User: The target is an HTH arsR-type domain-containing protein from Ardenticatena maritima.

Target sequence: MTTQAPFHDIPTEERDRIQRAFNTFAQWDILTALSESSSSVMSAVMLAHYTARRFAHIEQALDTLVGCGAVEMLVDEKEQVLYRLTRDEATRQLILHILAACTDWAFRKRLVQWIFYHQATSGVQETVSGESS

Starting minibinder: GRSARERRRERREYEDEFQEGAARILALMIRAGFSEEEIEEILDEITEFYSRGFPRPRNPREAYREMVRFLARAYRRVLRRLRRRA

The two are predicted to dock like this:
Amino acid sequence: MTTQAPFHDIPTEERDRIQRAFNTFAQWDILTALSESSSSVMSAVMLAHYTARRFAHIEQALDTLVGCGAVEMLVDEKEQVLYRLTRDEATRQLILHILAACTDWAFRKRLVQWIFYHQATSGVQETVSGESS
Amino acid sequence: GRSARERRRERREYEDEFQEGAARILALMIRAGFSEEEIEEILDEITEFYSRGFPRPRNPREAYREMVRFLARAYRRVLRRLRRRA
């Protein structure tokens, strides 16, 4: 049960997509930041400042969020890279639902547990062992 | 004036260090083949510490010591169980 995210009420196909969107604390923070200004787009630099997170962590989180379809990358005419929540209404509403559900303590704790578990399992998959502890 | 953003970044650094330490402990348990119940026990403790530790920083040094002590206790518990299994 520890391997299962707290999204039992979501159909399996949507669940897999949404789980990947909430695999790290950085991803969670990015989704929150973008949801608080639903019509705004933000650069990776703006997101790093807004979340107070390392730029490299924001870049990695954005790659994952774009890859799973939770966030859209925009490239404007000046070749600036900006990000926003997906325009796919179904996915966007699921993200907003999960963010709202985090005001419930039980749900929030399960999401935190999921993120810690995911981080631990990702470390186990490394080709070169992380022998420095 | 106030360095609210600077305090937020310091808190993020605490969070990052805790997350890395906790992930290493859990990864060790997974690699060693601990049962899901054993992993869940440690995960519950990690999550509870994480949830409580951040709303109430006393001072940076005390908060850091509490974090290190927690991680050391958890790690030692895992090592004890691993030793008994070997």

How does this design sit?

Advisor: It lays two helices against the target. On the first, R12 and D16 form salt bridges with target D29 and R53. Farther along, binder F18, Q19, A22 and L26 surround target F116, joined by I46 and Y50 from the second helix. That helix also meets target K109, V112 and Q113. All structures and effects on binding here are computed, not measured.

User: Is Q19F/A27L/Y50W harmful or helpful as a first trial?

Advisor: Very harmful, the prediction suggests. Binder Q19 and Y50 originally rest against target F25 and F116, while A27 grazes target A120 and V124. With all three enlarged, the binder cannot be placed reliably, perhaps through crowding. The start remains the working design.

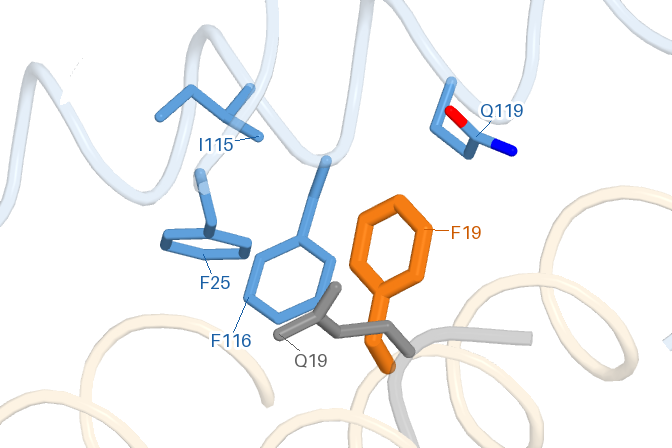
Q19F near target F25 and F116, with the old side chain gray, the new one orange and target residues blue. Dashes in these pictures mark polar contacts in a single prediction; the description keeps to bonds found in a majority of the models.

User: Does binding get worse or better with R9F/S51L?

Advisor: Better, by prediction. Binder S51 has no lasting contact, whereas leucine reaches target W105, R108 and K109, plausibly covering the ring and the nonpolar stems of the charged residues. Binder F9 also sits closer against target A52, though the D16 bridge to target R53 goes. Either mutation could be responsible, and both enter the working design.

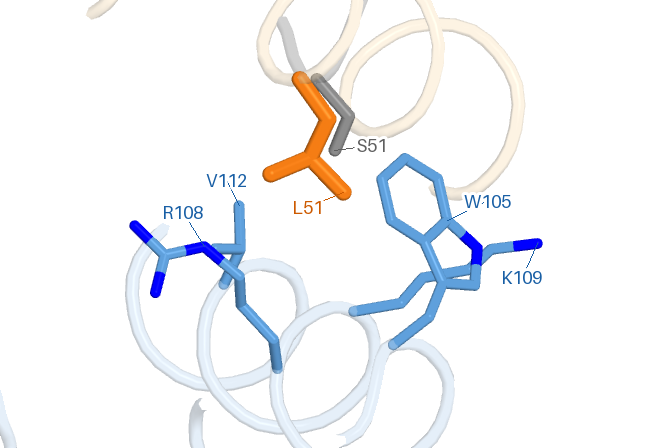
S51L beside target W105, R108, K109 and V112.

User: Rate T47V/E48D/R69E: helps, hurts, or neutral?

Advisor: Neutral, as modelled. Binder V47, shaped like threonine, keeps target V112 and Q113 and trades K109 for F116. The shorter D48 still pairs with target K109, and binder position 69 stays off the interface. The working design is unchanged.

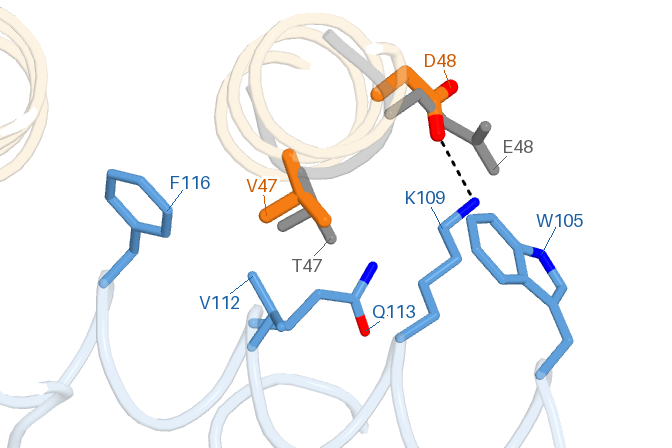
T47V/E48D with target K109, V112, Q113 and F116.

User: Is binding impaired by A22K/E36A?

Advisor: Yes, predicted binding is severely impaired, so neither is kept. Binder A22 lies against target F116 and E36 hydrogen-bonds to the target's M1 backbone, but the variant has no dependable placement. A long, charged lysine may fit poorly beside that ring.

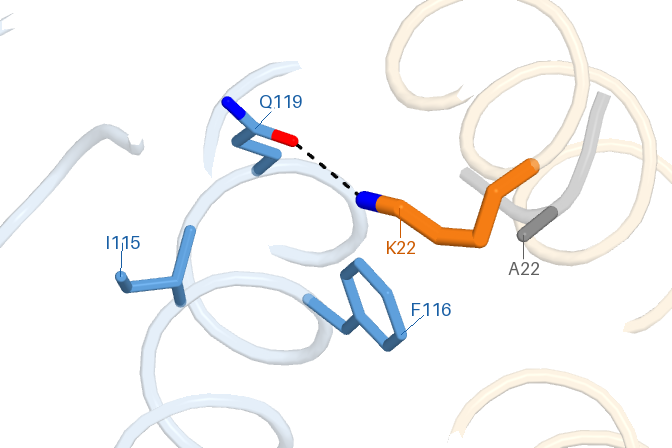
A22K near target I115, F116 and Q119.

User: Can you tell me whether A22G/T47V improves or worsens binding?

Advisor: It is predicted to worsen it, and is dropped. Binder G22 nearly loses target F116, while V47 behaves as it does in its neutral trial. That points to glycine, which removes a contacting methyl group and tends to loosen helices.

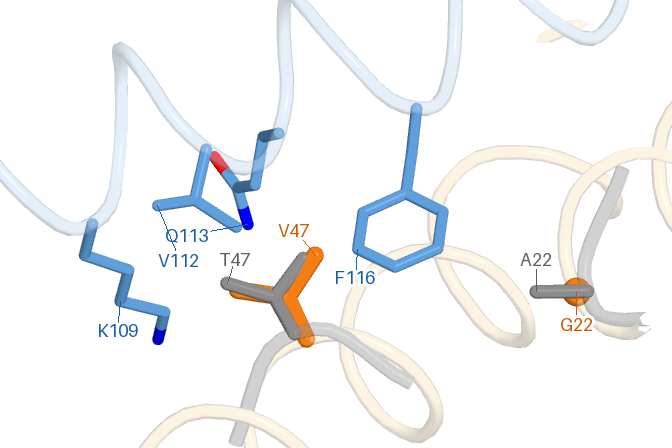
A22G/T47V with target V112, Q113 and F116.

User: Is A27Q/E36A harmful or helpful?

Advisor: Neither, the model suggests, so the working design stands. Binder Q27 extends to target A120, G123 and V124, while A36 gives up target M1. Since E36A is tolerated here, A22K looks the likelier cause of the earlier collapse.

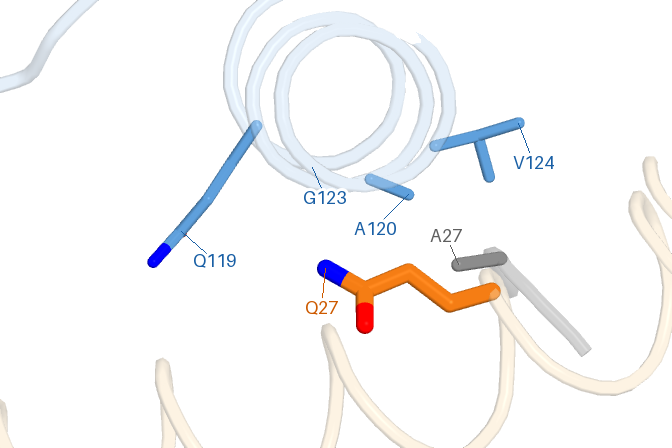
A27Q beside target A120, G123 and V124.

User: Does binding get worse or better with A27M/I39M?

Advisor: Most likely neither, going by the prediction. Binder M27 covers target A120, G123 and V124, and M39 firms up a faint contact with target Y117. Extra contact here brings no evident gain, and neither is adopted.

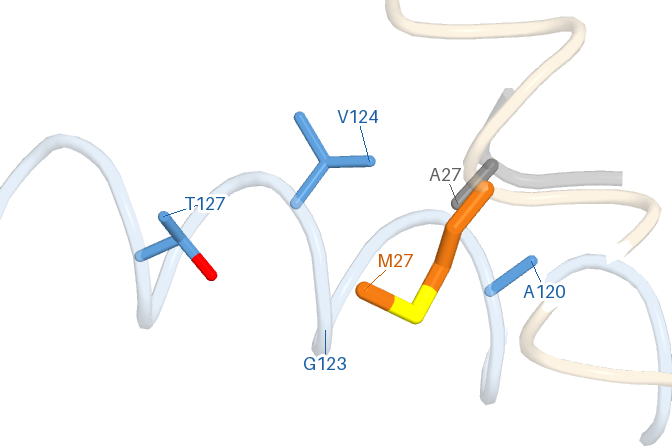
A27M near target A120, G123 and V124.

User: Rate R31S/L43Y/L51W: helps, hurts, or neutral?

Advisor: Hurts badly, as computed. In the working design, R31 touches target V124, L43 meets target T2 and Q113, and L51 covers the target's W105 patch. The variant finds no reliable position and is discarded. Aromatics may be too bulky for these leucine sites, though no mutation is isolated.

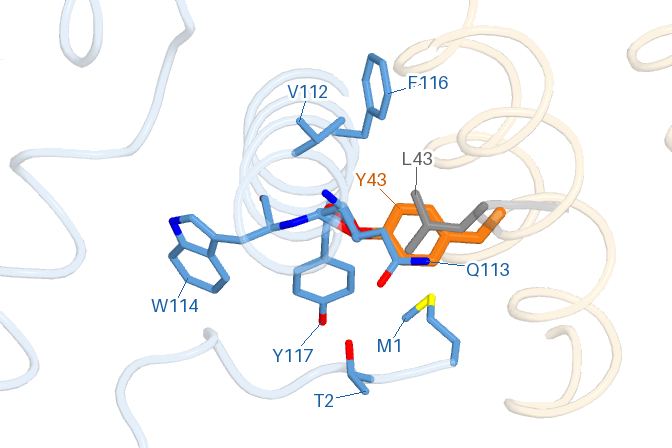
L43Y among target T2, Q113, F116 and Y117.

User: Is binding impaired by A22M/I30A?

Advisor: Yes, heavily, in the prediction, so both are dropped. Binder A22 adjoins target F116 and I30 covers target A120 and V124; afterwards, the placement is uncertain. Crowding at the first site, lost hydrophobic cover at the second, or both could explain it.

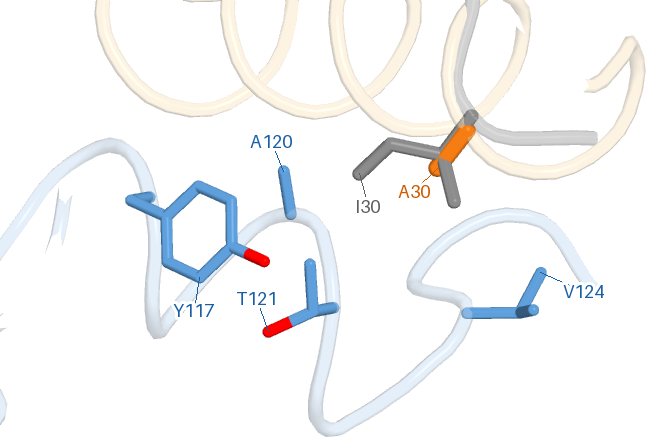
I30A with target Y117, A120, T121 and V124.

User: Does Q19A/E40R/T47V improve or worsen binding?

Advisor: Worsens it, according to the model, and none carries forward. Binder A19 keeps target F116 but loses F25, R40 shifts from target T2 to M1, and V47 again leaves target K109 for F116. Binder D44 loses its bridge to target K109, while D16 regains target R53. These mixed changes reveal no single cause.

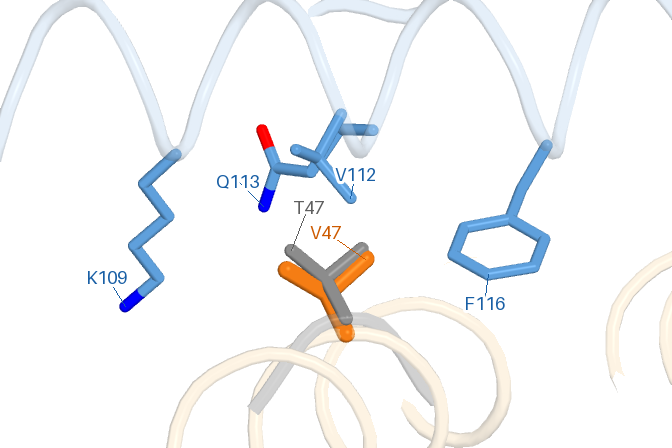
T47V beside target K109, V112, Q113 and F116.

User: Is E20R/R31A harmful or helpful?

Advisor: Apparently neither, as modelled. The binder gives up E20's glancing contact with target Q119 and R31's contact with target V124, while its Q19 gains a hydrogen bond to target Q119. Both original side chains seem dispensable, but the working design retains them.

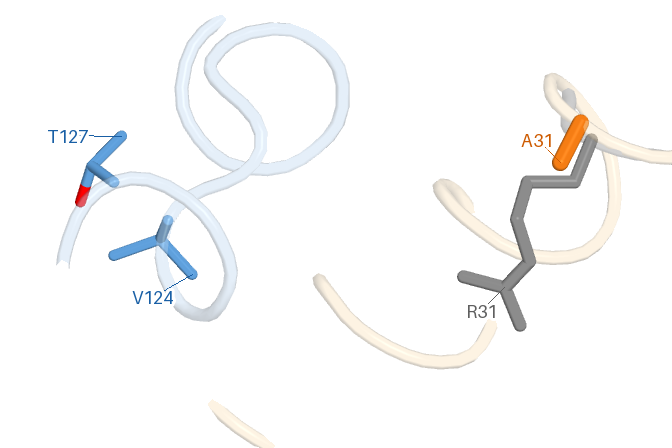
R31A near target V124 and T127.

User: Does binding get worse or better with R5Y/Q19A/A23V?

Advisor: Better, the prediction says. Binder Y5 loses arginine's hydrogen bond to target H49 but lies against both H49 and A52. Binder V23 adds target A120 to its Q119 contact, while A19 withdraws from target F25 and F116. Binder R8 and D16 also regain the target's Y50 backbone and R53, respectively. Added nonpolar contact may contribute, but credit cannot be divided. All three join the working design.

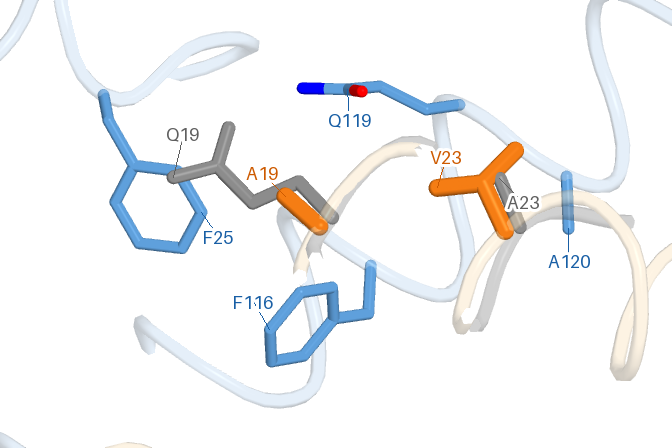
Q19A/A23V with target F25, F116, Q119 and A120.

User: Rate E48D/R52L: helps, hurts, or neutral?

Advisor: Neutral, by prediction, and not adopted. Binder D48 preserves the bridge to target K109, suggesting charge matters more than length. Binder L52 settles against target W105, but L51 loses target R108, possibly offsetting that.

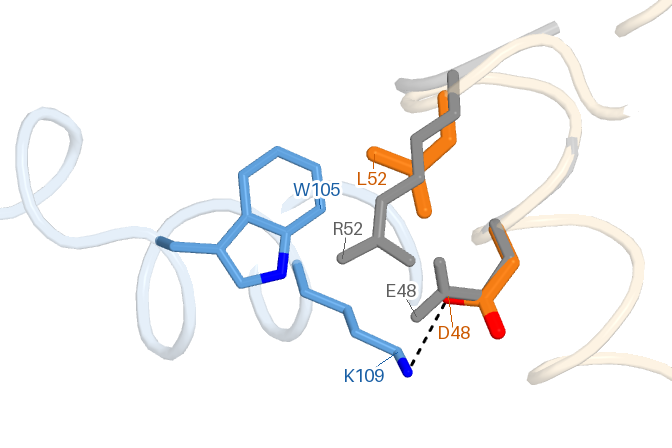
E48D/R52L beside target W105 and K109.

User: Is binding impaired by F9R/A22L?

Advisor: Yes, modelled binding falls sharply, so the working design stays. Binder F9 rests on target A52 and R54, which arginine only skims. Binder L22 presses closer to target F116, yet E13 loses its bridge to target R54 and I30 loses target V124. Leucine may wedge the helix away, although the lost ring could matter too.

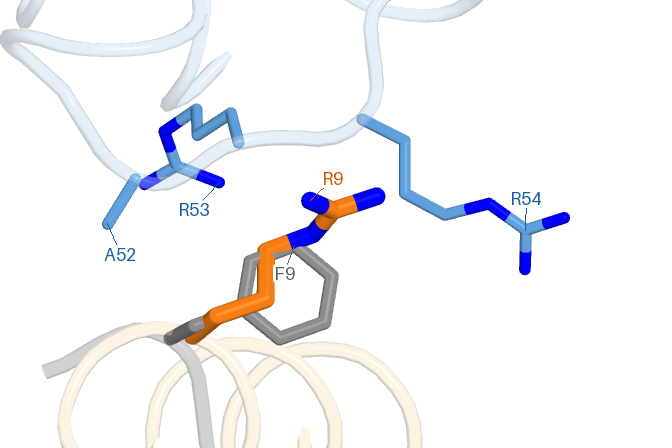
F9R near target A52, R53 and R54.

User: Can you tell me whether R12K/E40A/R52L improves or worsens binding?

Advisor: Neither; the prediction looks neutral, and nothing is adopted. Binder K12, still positive, keeps the bridge to target D29 and the hydrogen bond to the target's T51 backbone. Binder A40 loses a hydrogen bond to target M1, and L52 makes no lasting contact, at little apparent cost.

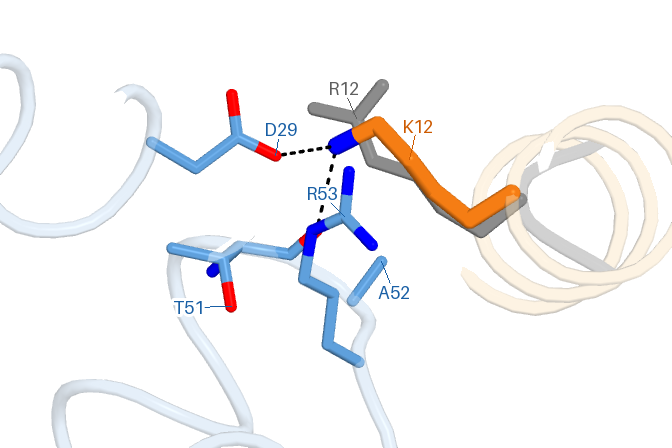
R12K with target D29, T51, A52 and R53.

User: Is I39V/L43F/E48L harmful or helpful?

Advisor: Harmful, the model suggests, so it is set aside. Binder V39 slips off target Y117, F43 keeps target F116 but loses Q113, and L48 exchanges the bridge to target K109 for contact with W105. Binder I30 and I46 lose contacts too. Lost charge pairing or displacement by the ring could be responsible.

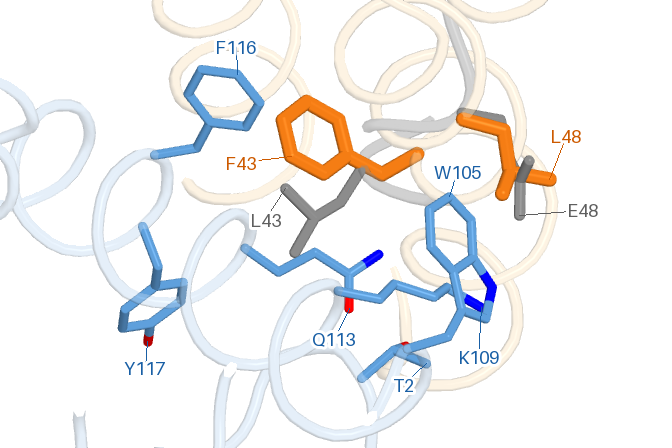
L43F/E48L among target W105, K109, Q113 and F116.

User: Does binding get worse or better with A22S/L43Q/R52Y?

Advisor: Worse, by prediction, and none is kept. Binder Q43 hydrogen-bonds to the target's Q113 backbone but leaves F116, which binder S22 now presses against. Binder Y52, like arginine, only brushes target W105. More polar surroundings probably suit target F116 poorly.

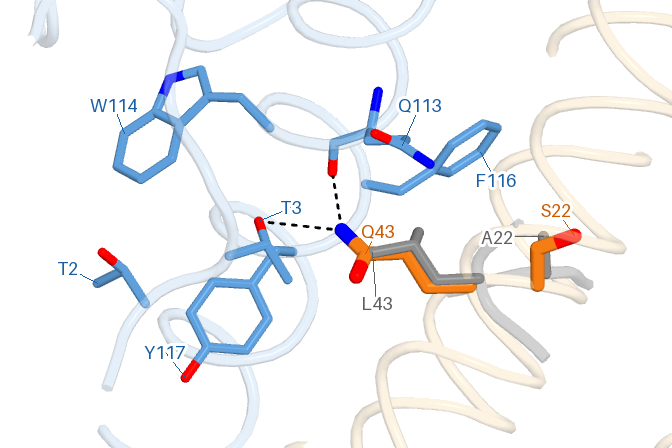
A22S/L43Q near target Q113, F116 and Y117.

User: Which design is best overall?

Advisor: The one carrying R5Y/R9F/Q19A/A23V/S51L, predicted to bind far better than the start, with a confidently modelled interface.

Its sequence: GRSAYERRFERREYEDEFAEGAVRILALMIRAGFSEEEIEEILDEITEFYLRGFPRPRNPREAYREMVRFLARAYRRVLRRLRRRA

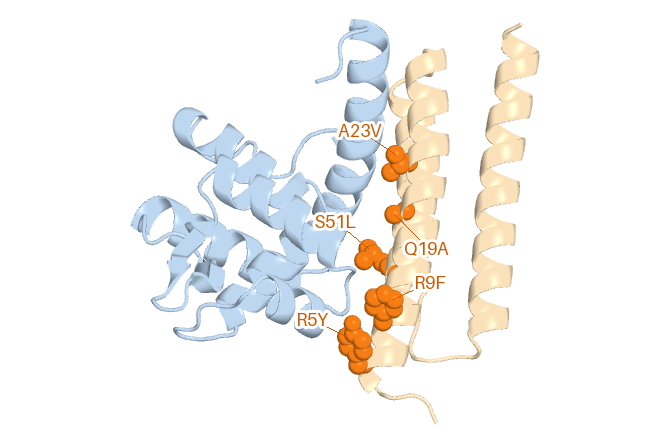
The final complex, with the target pale blue, the binder pale orange and side chains that differ from the start as orange spheres.

User: What does this target want from a binder?

Advisor: The predictions favor a nonpolar surround for target F116, supplied by binder F18, L26, L43, I46 and Y50, with alanine at 22. Binder V23 and I30 extend that surface toward target A120 and V124, L51 covers the target's W105 patch, and aromatics at binder positions 5 and 9 flank target A52.

They also favor complementary charges: a positive side chain at binder position 12 for target D29, acids at 13 and 16 for target R54 and R53, and acids at 44 and 48 for target K109.

Avoid replacing binder A22, or putting aromatic or polar residues at 43. Every such variant is predicted to bind worse, though always alongside other mutations. Extra contact from binder positions 27, 39 and 52 brings no predicted gain.